Interface mutations in a minibinder against an LTXXQ motif family protein

A helical arginine, surrounded by acidic and aromatic binder side chains, dominated the modelled binding site on the target, an LTXXQ motif family protein from Piscirickettsiaceae. All structures and mutational effects described here were computed, not measured.

Target sequence: MNHQPLNSSSFFQSIPGLVIAGMLAFSAVQAQTPTQGVAQANGLCKNSYSLISYELRPRSMPRFIMALEGDLALSPEQRKQLKQVTDYVPKNVLPMRDEIKAFETKIVEDFVQNGQTPEQLASRLDELQAMKRRLAEEDIRVFNQIKDLLTPAQYQEAVKRAW

Starting 78-residue minibinder: SKLEKIEEAAKEELGDDEDGYGSDFAIALYNNLERTGNPDVALKAYNKFVDEDSYETDEQKKKARKAGKKLLDVYLKA

Modelled complex:
Amino acid sequence: MNHQPLNSSSFFQSIPGLVIAGMLAFSAVQAQTPTQGVAQANGLCKNSYSLISYELRPRSMPRFIMALEGDLALSPEQRKQLKQVTDYVPKNVLPMRDEIKAFETKIVEDFVQNGQTPEQLASRLDELQAMKRRLAEEDIRVFNQIKDLLTPAQYQEAVKRAW
Amino acid sequence: SKLEKIEEAAKEELGDDEDGYGSDFAIALYNNLERTGNPDVALKAYNKFVDEDSYETDEQKKKARKAGKKLLDVYLKA
Repeated sequence: MNHQPLNSSSFFQSIPGLVIAGMLAFSAVQAQTPTQGVAQANGLCKNSYSLISYELRPRSMPRFIMALEGDLALSPEQRKQLKQVTDYVPKNVLPMRDEIKAFETKIVEDFVQNGQTPEQLASRLDELQAMKRRLAEEDIRVFNQIKDLLTPAQYQEAVKRAW
Repeated sequence: SKLEKIEEAAKEELGDDEDGYGSDFAIALYNNLERTGNPDVALKAYNKFVDEDSYETDEQKKKARKAGKKLLDVYLKA
């Protein structure tokens, strides 16, 4: 009576080979635009190493507090302690981000290009998890150091401005 | 607001990252201008912030020093 019986199940069964052939042709064409995907992924990749989303917490504190040292009226001793933190982070914490990104990139290559399974990747996934845990611990420890070098009033003002 | 305009200018001149690179420089200049009301004093404080920044390479610091006067112009026009 209607087109409905002819359009649904038998149509899907009749075309599996056509869909495969069409996908192979389109897949070759789509491989020509990786650069545009890389540019969009840069924003997404900024947070790929973070166990705790940057959108759910205040901005990175050490350099931000340095930028506010006049407004917060930091003492000479507070400024000295702050400098120790701002020296520590780029030397000891930021390189961990690069290591995580490289490690994740290799895992992605292994399951995308080499078809590896969760079982085959298990030990590397465990290591990635441990790497992200250590970075999160360092991020929290750095935040604690900033909080501890400030007075309660300075800290409350800084956090209020950090969001 | 003035700070938002200065932050956008700093992002354009210096870039941005998850650590707030351009934004922190905009904040350093803005806060010193608001606190002191003196462009020369504020630029000295800004340049001190740039010089003490261990996050950035020497090349990035050169860019940040050059940006200070541009950010000041944005503040004064806002």

In the starting complex this arginine, target Arg63, formed salt bridges with binder Asp24, Asp53 and Glu56 and lay against binder Tyr21, Phe49 and Tyr55. Each variant was made from and compared with the baseline, meaning the best design so far.

The variant E18W+S23Q was predicted to be harmful. Binder loop residue Glu18 had hydrogen-bonded to target Tyr49, whereas tryptophan left that residue and rested against target Lys46 and Tyr54. On binder helix 2, Gln23 preserved the serine's hydrogen bond to target Arg59. Neighboring contacts with target Arg63 and Phe64 also lapsed, which may have added to the cost.

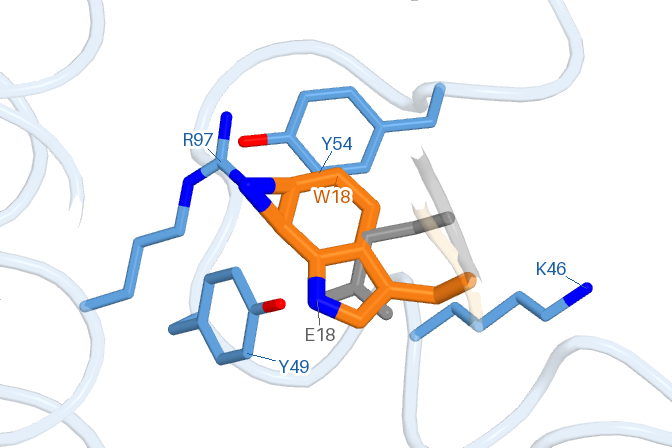
E18W is shown with the old side chain gray, the new one orange, and target Lys46, Tyr49, Tyr54 and Arg97 blue. Each close-up shows one of several predicted models, with close polar atoms joined by dashes; the text follows the consensus of the predictions, so the two can differ.

S23N+D24K, on helix 2, was predicted to be very harmful, and the binder could not be placed reliably. Binder Ser23 had hydrogen-bonded to target Arg59, and Asp24 had paired with both Arg59 and Arg63. A lysine facing two arginines plausibly turned attraction into repulsion, although its effect was not isolated.

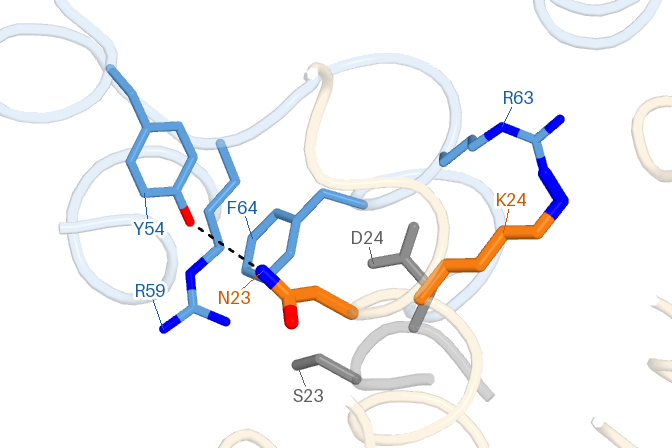
D24K and S23N are shown with target Tyr54, Arg59, Arg63 and Phe64.

Predictions were also strongly unfavorable for Y21I+Y55R, which gave no dependable complex. It removed both binder tyrosines touching target Arg63. Loop residue Tyr55 had also covered target Thr86, Val89, Pro90 and Leu94, a largely nonpolar patch that would probably suit arginine poorly.

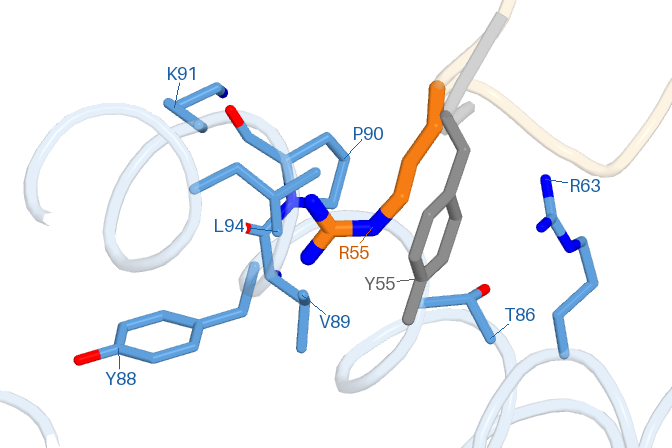
Y55R is overlaid on the earlier design's pose, with target Arg63, Thr86, Val89, Pro90 and Leu94.

E18D+K48R+S54V was predicted to be very harmful. In the binder loops, aspartate shortened the side chain that had reached target Tyr49, and valine removed the hydroxyl from a serine that had hydrogen-bonded to target Lys83 and Asp87. Lys48, on binder helix 3, had only grazed target Glu69. Lost hydrogen bonds were a possible cause, but the pose was too uncertain to interpret.

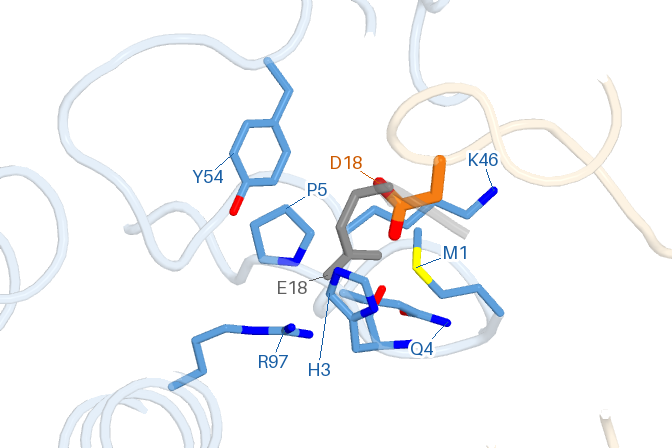
E18D is shown with target residues including Lys46, Tyr54 and Arg97.

A harmful effect was predicted for D24H+F25K+E52I. On binder helix 2, His24 stayed against target Arg63 and Phe64 without the aspartate's salt bridges, and Lys25 brought a positive charge near Arg63. On helix 3, Ile52 removed an acid from beside target Glu69 and touched Met66. This gain, and a new salt bridge from binder Glu7 to target Arg59, apparently failed to offset the poorer charge match at Arg63.

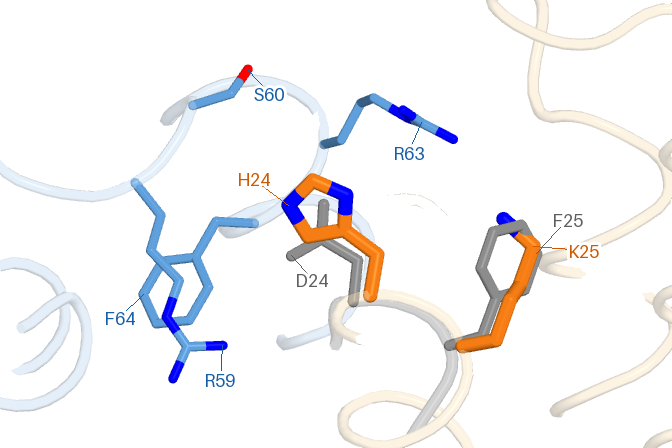
D24H and F25K are shown with target Arg59, Ser60, Arg63 and Phe64.

N31K+F49Y was predicted to be very harmful. Asn31 of binder helix 2 had rested against target Asp71; lysine made this a salt bridge but also approached target Arg161. On binder helix 3, the new tyrosine hydrogen-bonded to the backbone of target Arg63, where phenylalanine had packed against that residue. Charge repulsion or the cost of burying a hydroxyl may have outweighed the new bonds.

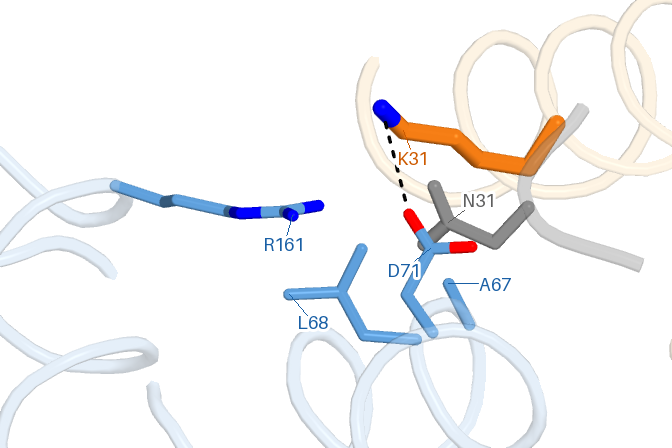
N31K is shown with target Ala67, Leu68, Asp71 and Arg161.

For S23E+D24L+Y55F, the predicted effect was severely harmful. Binder Glu23 gained a salt bridge to target Arg59, but Leu24 gave up those to Arg59 and Arg63 while retaining its packing. Binder Phe55 touched the same residues as tyrosine. The lost charge pairs were the most visible cost, though not necessarily the only one.

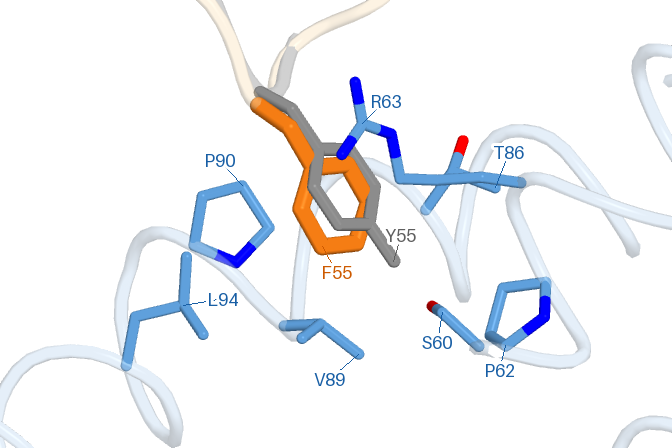
Y55F is shown with target Arg63, Thr86, Val89, Pro90 and Leu94.

Y21E+G22S, on helix 2, was predicted to be helpful. Binder Glu21 exchanged the tyrosine's contact with target Arg63 for a salt bridge to Arg59, and binder Phe25 now lay against Arg63. Position 22 made no lasting target contact before or after. The added acid probably suited this basic surface, although an indirect contribution from serine remained possible. Both mutations entered the baseline.

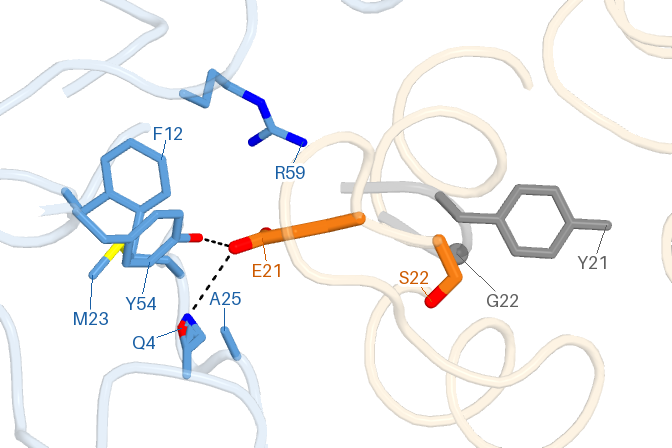
Y21E and G22S are shown with target residues including Tyr54 and Arg59, with the old binder overlaid on the new pose.

Against this baseline, D24Y+A28V+Y55F was predicted to be very harmful and yielded no trustworthy pose. It removed the acid facing both target arginines, enlarged the helix 2 alanine that sat against target Ala67, and deleted the hydroxyl of binder Tyr55. No contacts were available to explain the result.

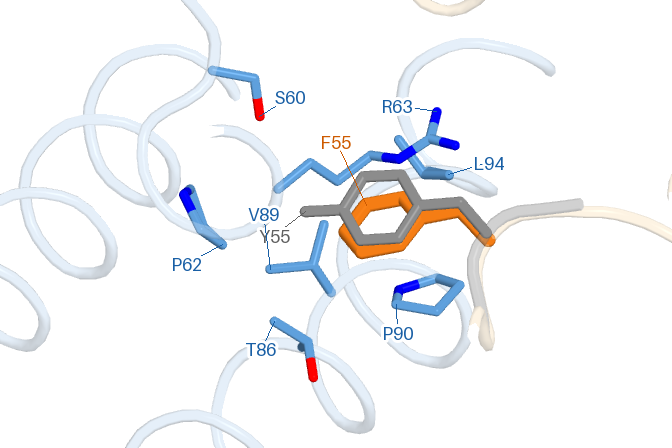
Y55F is shown with target residues including Ser60, Pro62 and Arg63.

D24Y+Y55F was likewise predicted to be very harmful, so the penalty did not require valine. In a shifted pose, binder Tyr24 lay against target Arg63 and Phe64 and hydrogen-bonded to the Ser60 backbone, while binder Phe55 kept its neighbors. The aspartate's salt bridges disappeared, as did the bond from binder Ser23 to target Arg59 and the contacts of binder Phe25 and Phe49 with Arg63.

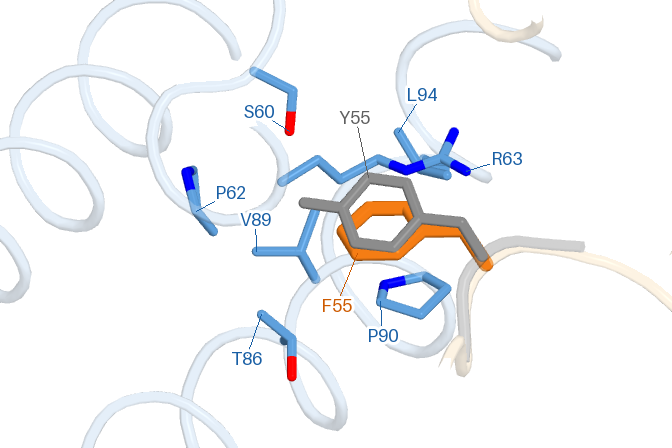
Y55F is shown beside target residues including Val89, Pro90 and Leu94.

The combination D24Y+N31S+Y55F was predicted to be harmful. The pose again shifted, with binder Tyr24 bonded to target Ser60. Binder Ser31 replaced the asparagine's contact with target Asp71 by a hydrogen bond to the Ala67 backbone. Only N31S distinguished this variant from the preceding one, so it appeared to soften the penalty, perhaps by anchoring helix 2.

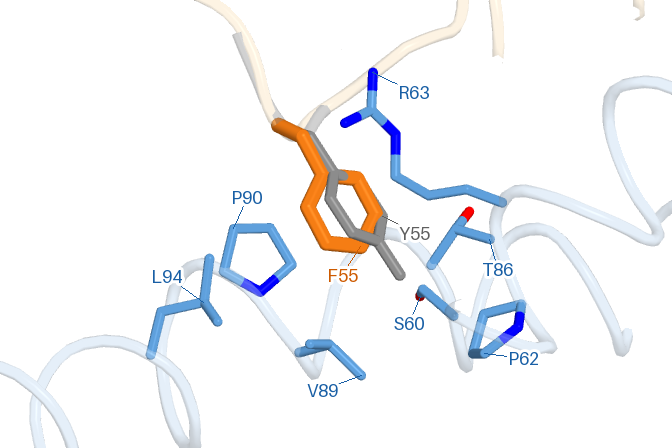
Y55F is shown with target residues including Pro62, Arg63 and Thr86.

K48R+Y55F was predicted to be very harmful. In this baseline binder Lys48 formed a salt bridge with target Glu69, whereas Arg48 sat near target Arg79, a likely source of repulsion. Binder Phe55 again reproduced the tyrosine's contacts, and its share of the cost could not be separated.

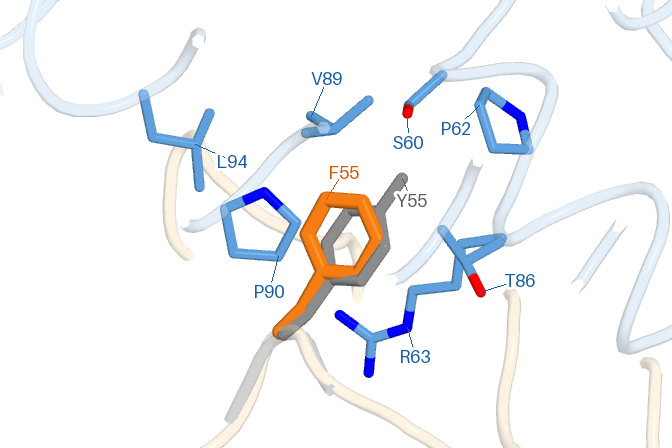
Y55F is shown among target Ser60, Pro62, Arg63, Thr86, Val89, Pro90 and Leu94.

With D24Y+A28V, the predicted effect was harmful. Binder Val28 remained against target Ala67, while Tyr24 traded salt bridges for the bond to target Ser60 in a shifted pose, and binder Ser23 lost its bond to Arg59. The same pair had fared worse with Y55F, suggesting that the Tyr55 hydroxyl mattered, although the contacts did not reveal why.

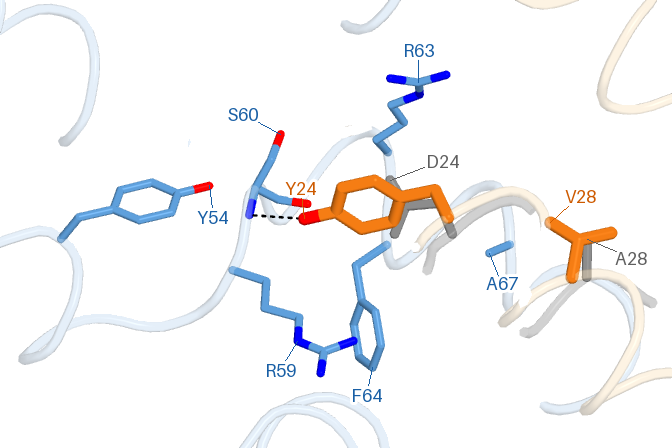
D24Y and A28V are shown with target Arg59, Ser60, Arg63, Phe64 and Ala67.

E21T+D24Y+N31S was predicted to be helpful. Binder Thr21 gave up the glutamate's salt bridge to target Arg59 and instead touched and hydrogen-bonded to Arg63. As the pose shifted, binder Tyr24 lay across target Arg59, Arg63 and Phe64 and bonded to the Ser60 backbone, while binder Ser31 bonded to the backbone of target Ala67. Together these contacts may have compensated for the lost charge pairs. The variant differed from D24Y+N31S+Y55F in both gaining Thr21 and keeping Tyr55, so neither could take sole credit. All three mutations were carried forward.

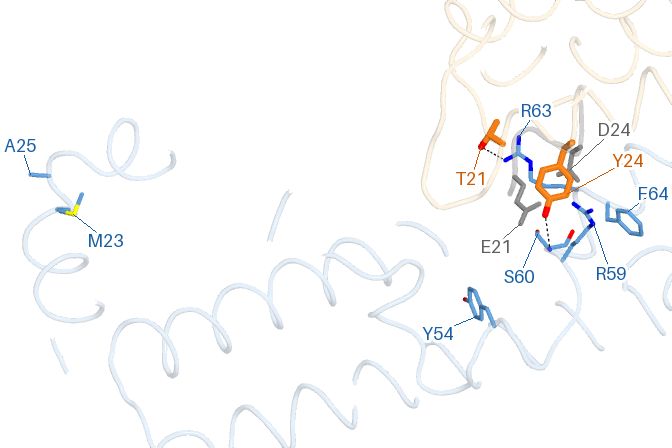
D24Y and E21T are shown with target residues including Arg59, Ser60, Arg63 and Phe64.

T21D+N32F+F49W was predicted to be very harmful. Binder Asp21 scarcely reached target Arg63, losing the threonine's hydrogen bond, and Phe32 on helix 2 found no stable partner. Binder Trp49 added a hydrogen bond to the backbone of target Met66, but binder Ser31 switched from target Ala67 to Asp71. The larger rings may have disturbed the fit around Ala67.

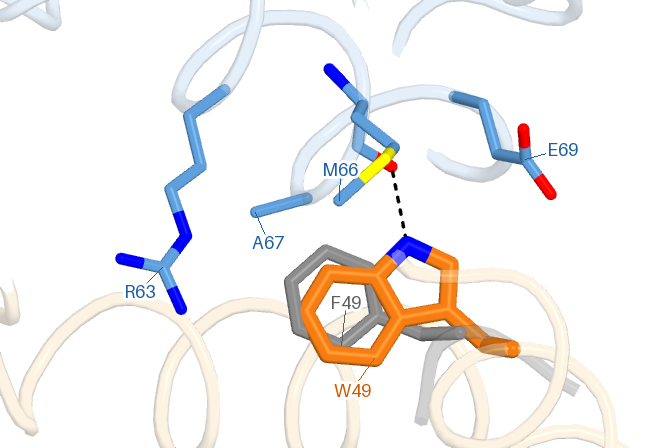
F49W is shown with target Arg63, Met66, Ala67 and Glu69.

The best design overall therefore carried Y21T+G22S+D24Y+N31S relative to the start. It was predicted to be far better than the starting binder, and its interface was modelled with confidence.

Final sequence: SKLEKIEEAAKEELGDDEDGTSSYFAIALYSNLERTGNPDVALKAYNKFVDEDSYETDEQKKKARKAGKKLLDVYLKA

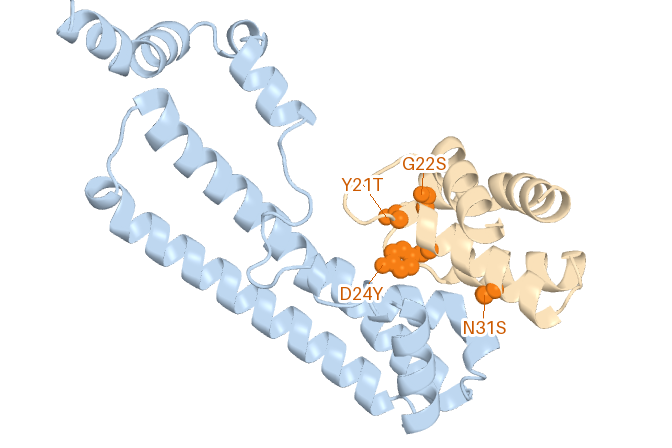
The final complex is shown with the target pale blue, the binder pale orange and the side chains that differ from the start as orange spheres.

Overall, the predictions favored a binder that enclosed target Arg63 with acids at positions 53 and 56, threonine at 21 and tyrosines at 24 and 55. Tyr24 depended on context, improving on aspartate only in the company of Thr21, Ser31 and Tyr55. Nonpolar binder residues Ile27, Ala28 and Phe49 covered the target helix from Phe64 to Leu68, while Tyr55 occupied the patch around target Pro90. At the edges, binder Asp19, Arg35 and Lys48 paired with target Arg97, Asp71 and Glu69, respectively, and binder Ser54 hydrogen-bonded to target Lys83 and Asp87.

The predictions disfavored variants that placed lysine near target Arg63, replaced binder Tyr55 even with phenylalanine, or enlarged binder positions 28, 31, 48 or 49, although each of these changes came with other mutations. An added salt bridge or hydrogen bond did not by itself ensure better predicted binding.